User: The target is tubulin-specific chaperone A from Mucorales: MPMAPDLQHIHEQLMEIAKETKAVSQKQYSADDIRQLQNKLHHIDEKYQEGIIEDKDPNNLEDDPYEHQGQAQIASELDQVHQTLHQMLARVG

The starting minibinder is: LSLVEIYEIVFKLLSRIRKIVRKTGDVEEGVRLFKEIWEANRNNRDARQALKFQAAYRLKSSRVRSSPVLRKLFSKLYEYSRRHFH

Structure prediction before any mutation:
Amino acid sequence: MPMAPDLQHIHEQLMEIAKETKAVSQKQYSADDIRQLQNKLHHIDEKYQEGIIEDKDPNNLEDDPYEHQGQAQIASELDQVHQTLHQMLARVG
Amino acid sequence: LSLVEIYEIVFKLLSRIRKIVRKTGDVEEGVRLFKEIWEANRNNRDARQALKFQAAYRLKSSRVRSSPVLRKLFSKLYEYSRRHFH
């Protein structure tokens, strides 16, 4: 089933950050390079949180936004990029 | 087991815990179930990281913040996961 439009937008932004992270990882990078990527990722984190908690019916406590199509994929992609940046930062220090 | 598959399982487990606690009001039963899942995955750091990550995200959601029972539940789950993530 297709991913919700808001999640698809987040997915595309996250793939752009993942590509940039890979490119940076293949060169001599600095802590500042990592911090810039983390700032971009933090922005996506906030949009994902709004997208997961994008609550089309805030009074319906029976609805669980995390059961929406694509949430697991986005969460796993976020987790992977966070872990990659953490590993890259450890190599600098 | 892939990271996507881990998150799919984690989402189902946390949704089940949420539904049980919302229905019964029994926050301590929800915490007990979470601890059992945590211990069952003692040897799977990716699973424990997914549980912690999702407890944090759900605690920030408006649906959880607007429910005293769910706020108490996910606050305890996040606290447990932070303390025991080594």

Where do they meet?

Advisor: Binder helices 1 and 3 lie against target helices and an adjoining loop. The site mixes acidic target residues, including Asp45, Asp64, Glu67 and Asp79, with packing surfaces at Tyr66, Ala72 and Ala75. Every structure and change in binding here is predicted, not measured. Each mutant is built from, and compared with, the best design so far, called the template.

User: Binder Phe11 rests on target Tyr66, Gln71 and Ala72, while binder Arg63 holds target Asp55 and the loop backbone. Do Phe11Glu and Arg63Glu together tend to improve or spoil binding?

Advisor: They are predicted to spoil it badly, leaving no reliable pose. Both add negative charge at an acidic site, so repulsion is plausible, but their effects cannot be separated.

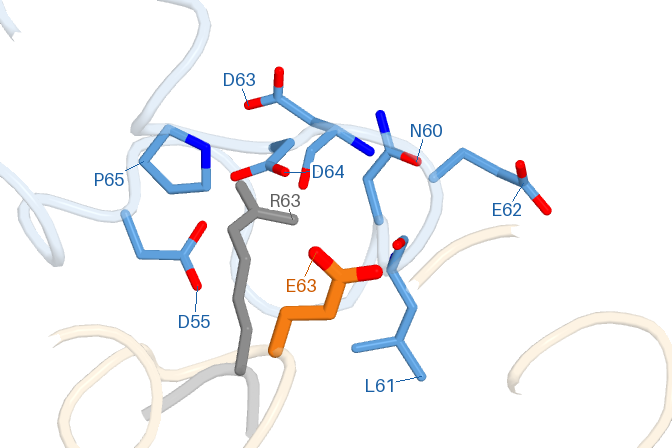
Arg63Glu, overlaid on the template's pose near target Asp55, Asp63 and Pro65, with the old side chain gray, the new orange and target residues blue. In every panel, a dashed line is a polar contact in that particular model; only those that persist from model to model count as bonds in the text.

User: Binder Ser15 hydrogen-bonds to target Asp64 and Glu67, and binder Ser61 touches target Ile53. Could Ser15Tyr with Ser61Met give a tighter hold?

Advisor: No, a far looser predicted hold, and the binder's placement becomes uncertain. One or both larger side chains may not fit.

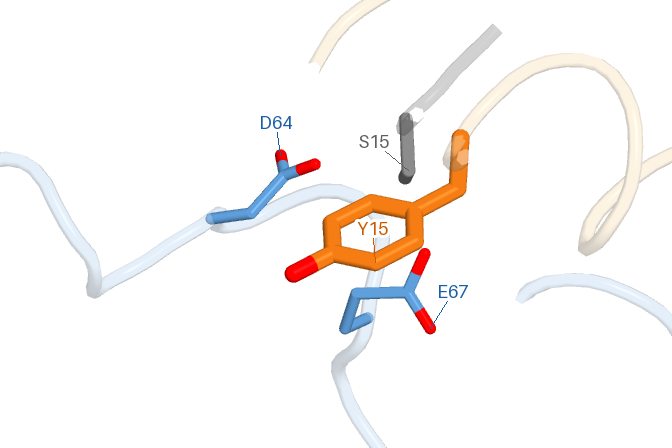
Ser15Tyr beside target Asp64 and Glu67.

User: Is binding worse or better with Ser61Asn and Arg63Val, replacing the residues against target Ile53 and the loop?

Advisor: Neither; predicted binding is about unchanged. Binder Asn61 hydrogen-bonds to target Ile53's backbone, while Val63 finds no lasting partner. Binder Arg18 and Lys19 gain loop contacts, which may compensate.

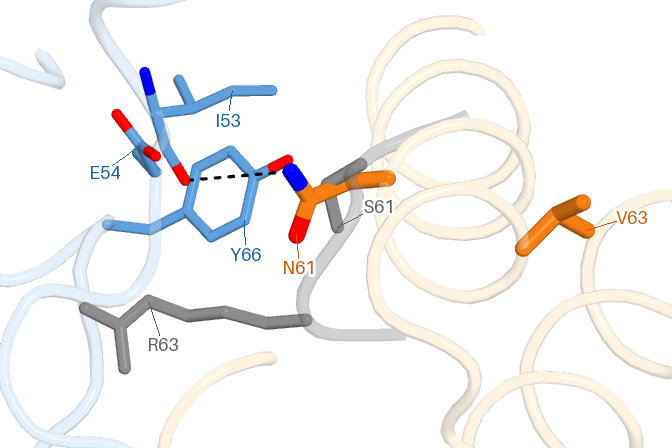
Ser61Asn and Arg63Val near target Ile53, Glu54 and Tyr66, with the old binder overlaid on the new pose.

User: Binder Tyr57 hydrogen-bonds to target Asp45 and lies against target Tyr48 and Gln49. Does Tyr57Arg tend to improve or spoil binding?

Advisor: It improves predicted binding, and this mutant becomes the template. Arg57 forms a salt bridge with target Asp45, hydrogen-bonds to target Gln49 and leans on target Tyr66. Arginine probably suits this spot because it adds charge attraction while its long chain still packs.

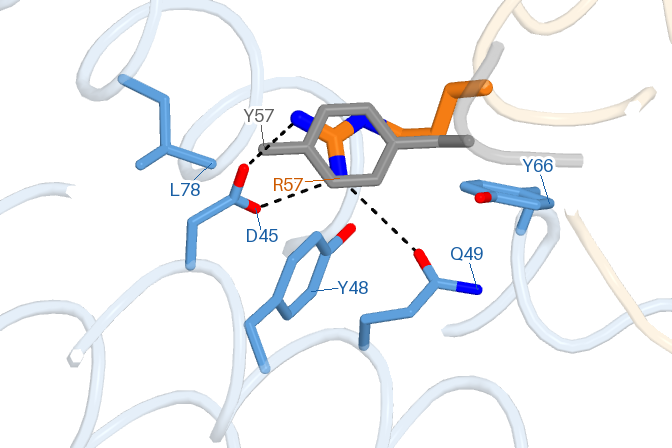
Tyr57Arg among target Asp45, Tyr48, Gln49 and Tyr66.

User: Binder Lys19 forms a salt bridge with target Glu67. Could Lys19Arg tighten the hold?

Advisor: No, the modelled hold stays similar, so the template stands. Arginine makes the same bridge, apparently an even exchange of positive charges.

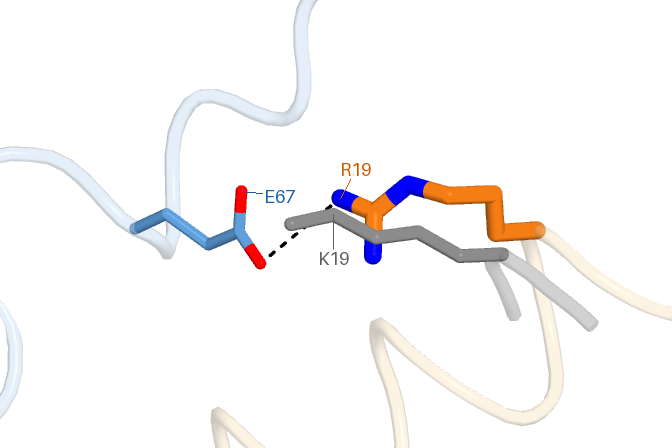
Lys19Arg beside target Glu67.

User: Binder Tyr7 covers target Ala72, Ala75 and Ser76 and hydrogen-bonds to Asp79; binder Glu8 also touches that Ala72. Is binding worse or better with Tyr7Gln and Glu8Asp?

Advisor: Far worse in the prediction, with no dependable pose. Losing the ring's broad cover of the target helix is a likely cause, though the shorter acid may contribute.

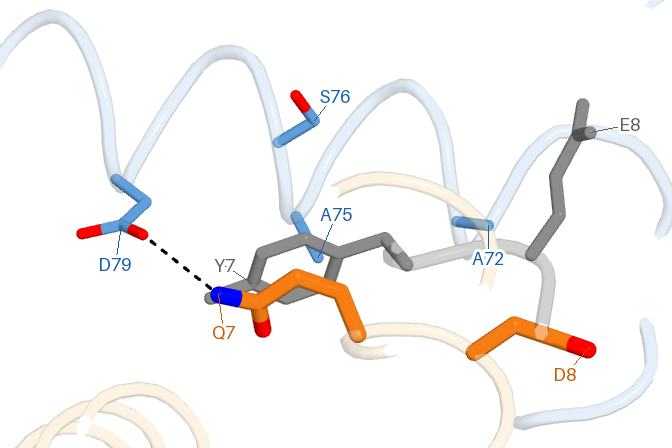
Tyr7Gln and Glu8Asp by target Ala72, Ala75, Ser76 and Asp79.

User: Binder Lys60 now only grazes target Glu54. Does Lys60Arg tend to help or harm binding?

Advisor: It seems to do neither in the prediction. Arg60 reaches target Asp45, but binder Arg57 already pairs with that charge, so another bridge may add little.

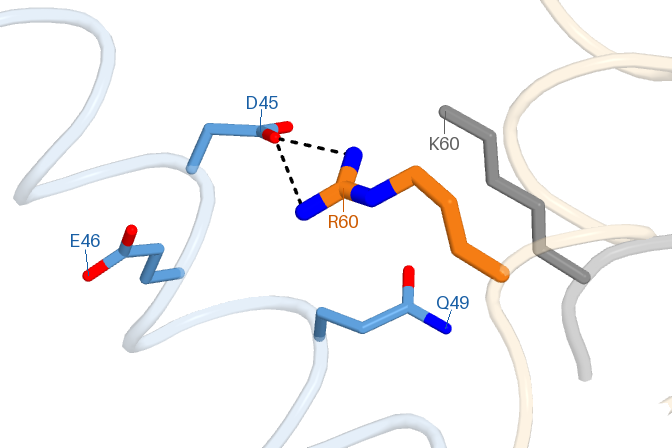
Lys60Arg near target Asp45, Glu46 and Gln49.

User: Binder Arg63 hydrogen-bonds to the target's loop backbone and pairs with target Asp63. Could Arg63Val alone give a tighter hold?

Advisor: No, a looser computed hold. Valine makes no steady contact, and its side chain cannot donate hydrogen bonds. Its earlier tolerance may have depended on binder Asn61 or on the older template.

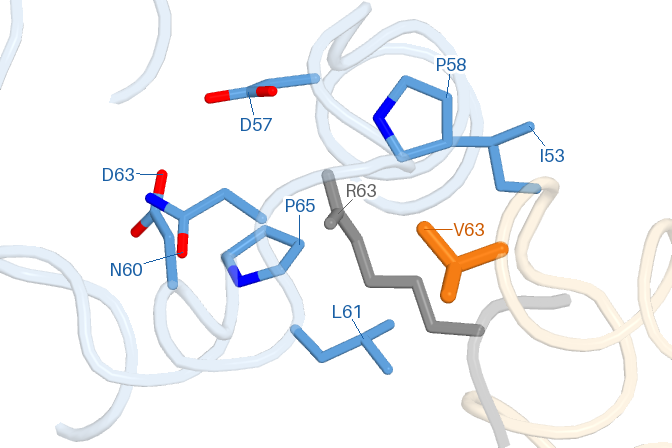
Arg63Val near target Asp57, Asn60, Asp63 and Pro65.

User: Binder Lys19 pairs with target Glu67, and binder Ser61 just brushes target Gln49, Ile53 and Glu54. Is binding worse or better with Lys19Arg plus Ser61Glu?

Advisor: Far better, as predicted binding goes, and both edits enter the template. Arg19 now bridges target Glu62 and Glu67 and hydrogen-bonds to Glu62's backbone. Since Lys19Arg alone changes little, Ser61Glu seems to matter, perhaps by shifting how the loop meets the binder. Its own contacts do not explain the gain: it sits near the like charge of target Asp64.

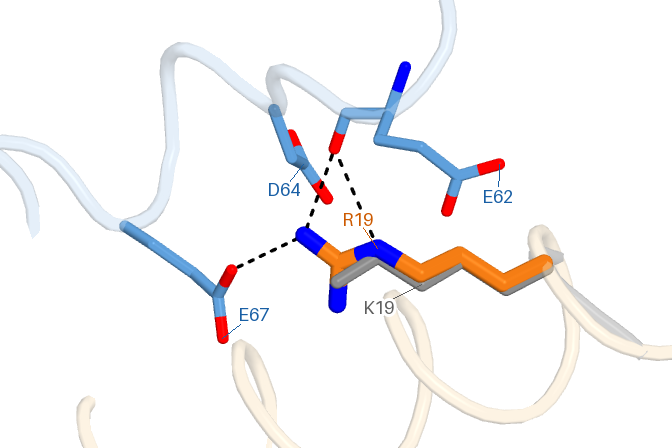
Lys19Arg near target Glu62, Asp64 and Glu67, with the old binder overlaid on the new pose.

User: Binder Arg19 and Arg22 both form salt bridges with target Glu62. Do Arg19Tyr and Arg22Ile tend to improve or spoil binding?

Advisor: They are expected to spoil it. Tyr19 hardly reaches target Glu62, and Ile22 settles against target Leu61. That nonpolar contact apparently cannot replace the lost charge pairs.

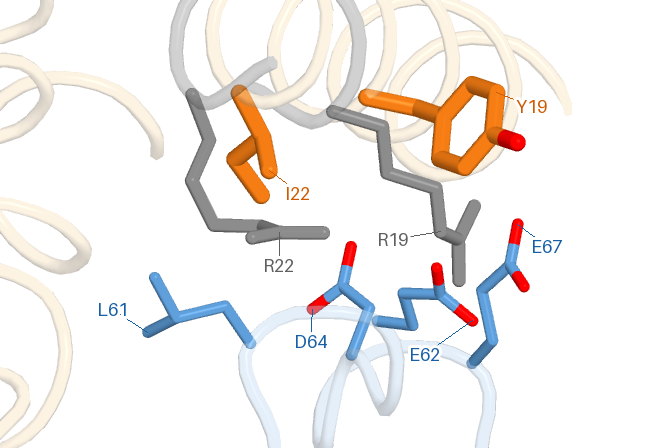
Arg19Tyr and Arg22Ile near target Leu61, Glu62 and Glu67.

User: Binder Tyr7 still covers the target helix around Ala75, and binder Arg63 bonds to the loop backbone. Could Tyr7Gln with Arg63His tighten the hold?

Advisor: No, the predicted hold is much looser, and no trustworthy pose emerges. Glutamine lacks the ring and histidine lacks arginine's reach, so either could be responsible.

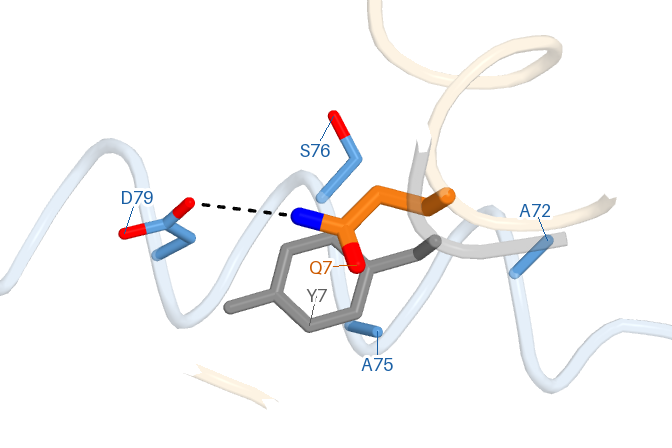
Tyr7Gln by target Ala72, Ala75, Ser76 and Asp79.

User: Binder Phe11 sits among target Tyr66, Gln71, Ala72 and Ala75. Is binding worse or better with Phe11Met?

Advisor: Better in the model, so Met11 joins the template. It touches the same residues, suggesting that a flexible nonpolar chain fits this hollow more comfortably than a rigid ring.

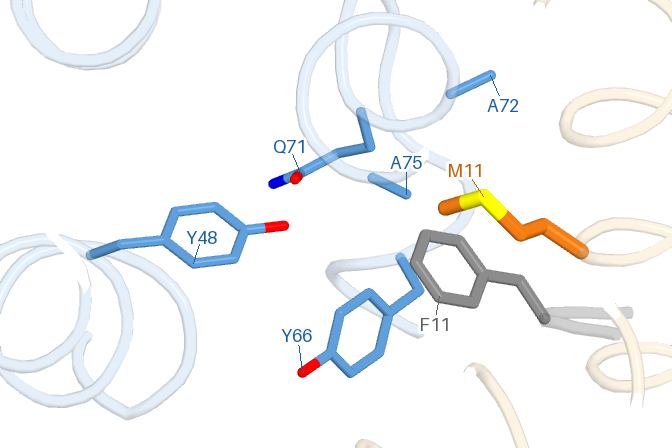
Phe11Met among target Tyr66, Gln71, Ala72 and Ala75.

User: Binder Lys60 now pairs with target Asp45 and touches target Gln49. Does Lys60Arg tend to improve or spoil binding here?

Advisor: It appears to do neither to predicted binding, and the template stays. Arg60 adds a bridge to target Glu46, but binder Gln49 lets go of target Asp79, possibly cancelling the benefit.

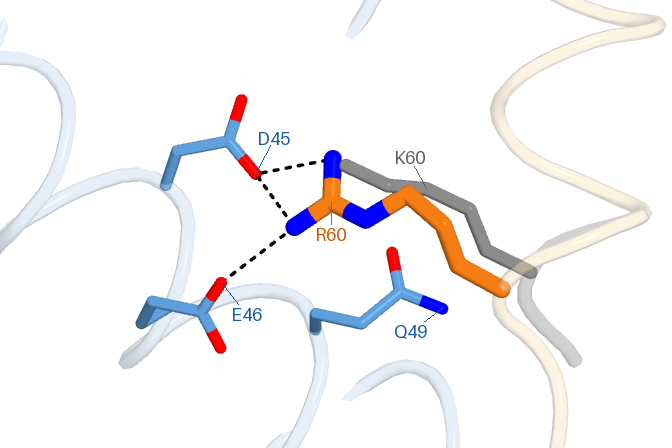
Lys60Arg beside target Asp45, Glu46 and Gln49.

User: Binder Arg63 hydrogen-bonds to the backbone of target Asn60 and Asp63. Could Arg63Gly give a tighter hold?

Advisor: No, a far looser hold is predicted. Glycine keeps no stable contact, and binder Lys60 loses its bridge to target Asp45. Besides releasing the loop, glycine may weaken the binder's helix.

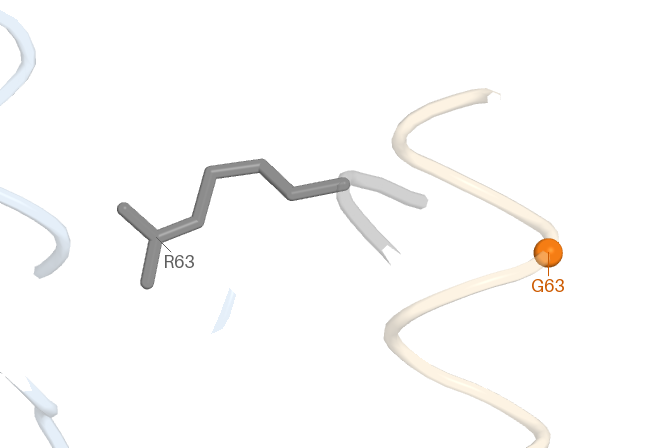
Arg63Gly, with the old binder overlaid on the new pose and no target residue close enough to draw.

User: Binder Gln49 hydrogen-bonds to target Asp79 and touches target Gln83. Is binding worse or better with Gln49Ser?

Advisor: Worse, by the prediction. Serine only skims both partners, probably because it is too short to span the gap.

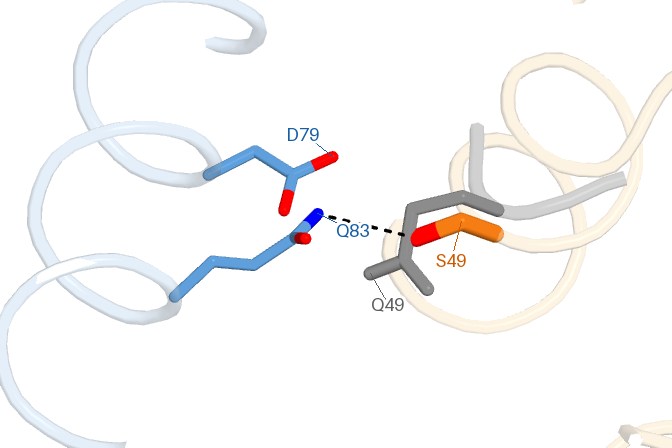
Gln49Ser near target Asp79 and Gln83.

User: Binder Phe53 lies against target Ala75, Leu78 and Asp79, while binder Lys60 contacts target Asp45 and Gln49. Do Phe53Ser and Lys60Arg tend to improve or spoil binding?

Advisor: They improve computed binding, and both are carried forward. Ser53 hydrogen-bonds to target Asp79, which binder Gln49 releases, and Arg60 keeps lysine's partners. Lys60Arg alone changes little on this template, so the gain likely comes from Ser53 or the combination. A small hydroxyl may suit that acid better than a ring does.

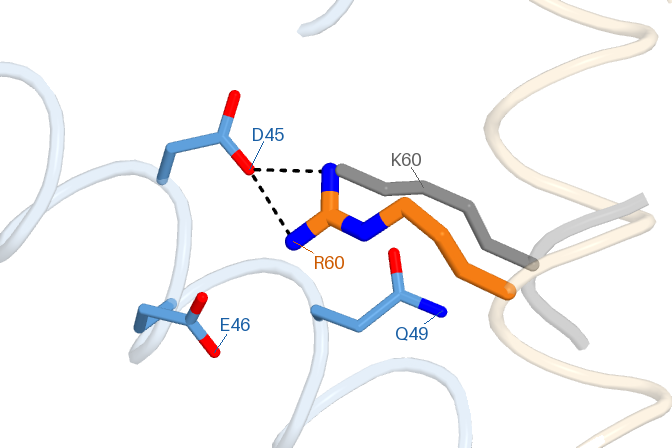
Lys60Arg with target Asp45, Glu46 and Gln49.

User: Which design is best overall?

Advisor: The one carrying Phe11Met, Lys19Arg, Phe53Ser, Tyr57Arg, Lys60Arg and Ser61Glu. Its interface is confidently modelled, and its predicted binding is far better than the starting design's.

Its sequence is: LSLVEIYEIVMKLLSRIRRIVRKTGDVEEGVRLFKEIWEANRNNRDARQALKSQAARRLRESRVRSSPVLRKLFSKLYEYSRRHFH

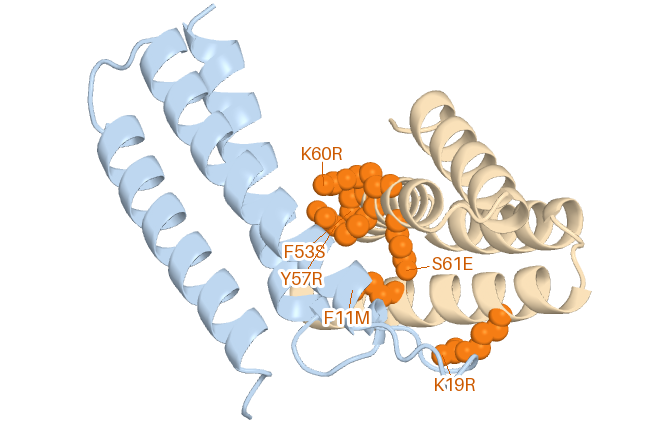
The final complex, with the target pale blue, the binder pale orange and side chains that differ from the start as orange spheres.

User: What does this target want from a binder?

Advisor: The predictions favor a packed patch flanked by positive charges. Binder Tyr7 and a flexible, nonpolar Met11 cover target Ala72 and Ala75. Binder arginines at 57, 58 and 19 meet target Asp45, Asp64 and the Glu62/Glu67 pair respectively, while lysine or arginine serves at 60. Near target Asp79 and Gln83, polar side chains of suitable reach are favored: glutamine at binder 49 and, alongside Arg60, serine at 53. Binder Glu61 is favored together with Arg19, so charge alone is an incomplete guide.

The predictions disfavor shortening binder Gln49, removing the charges at 19 and 22 together, and swapping Arg63 alone for valine or glycine, although Arg63 shows no steady contact in the final model. Losing Tyr7, placing acids at 11 and 63, and putting tyrosine at 15 with methionine at 61 also look risky, though that evidence comes only from paired edits.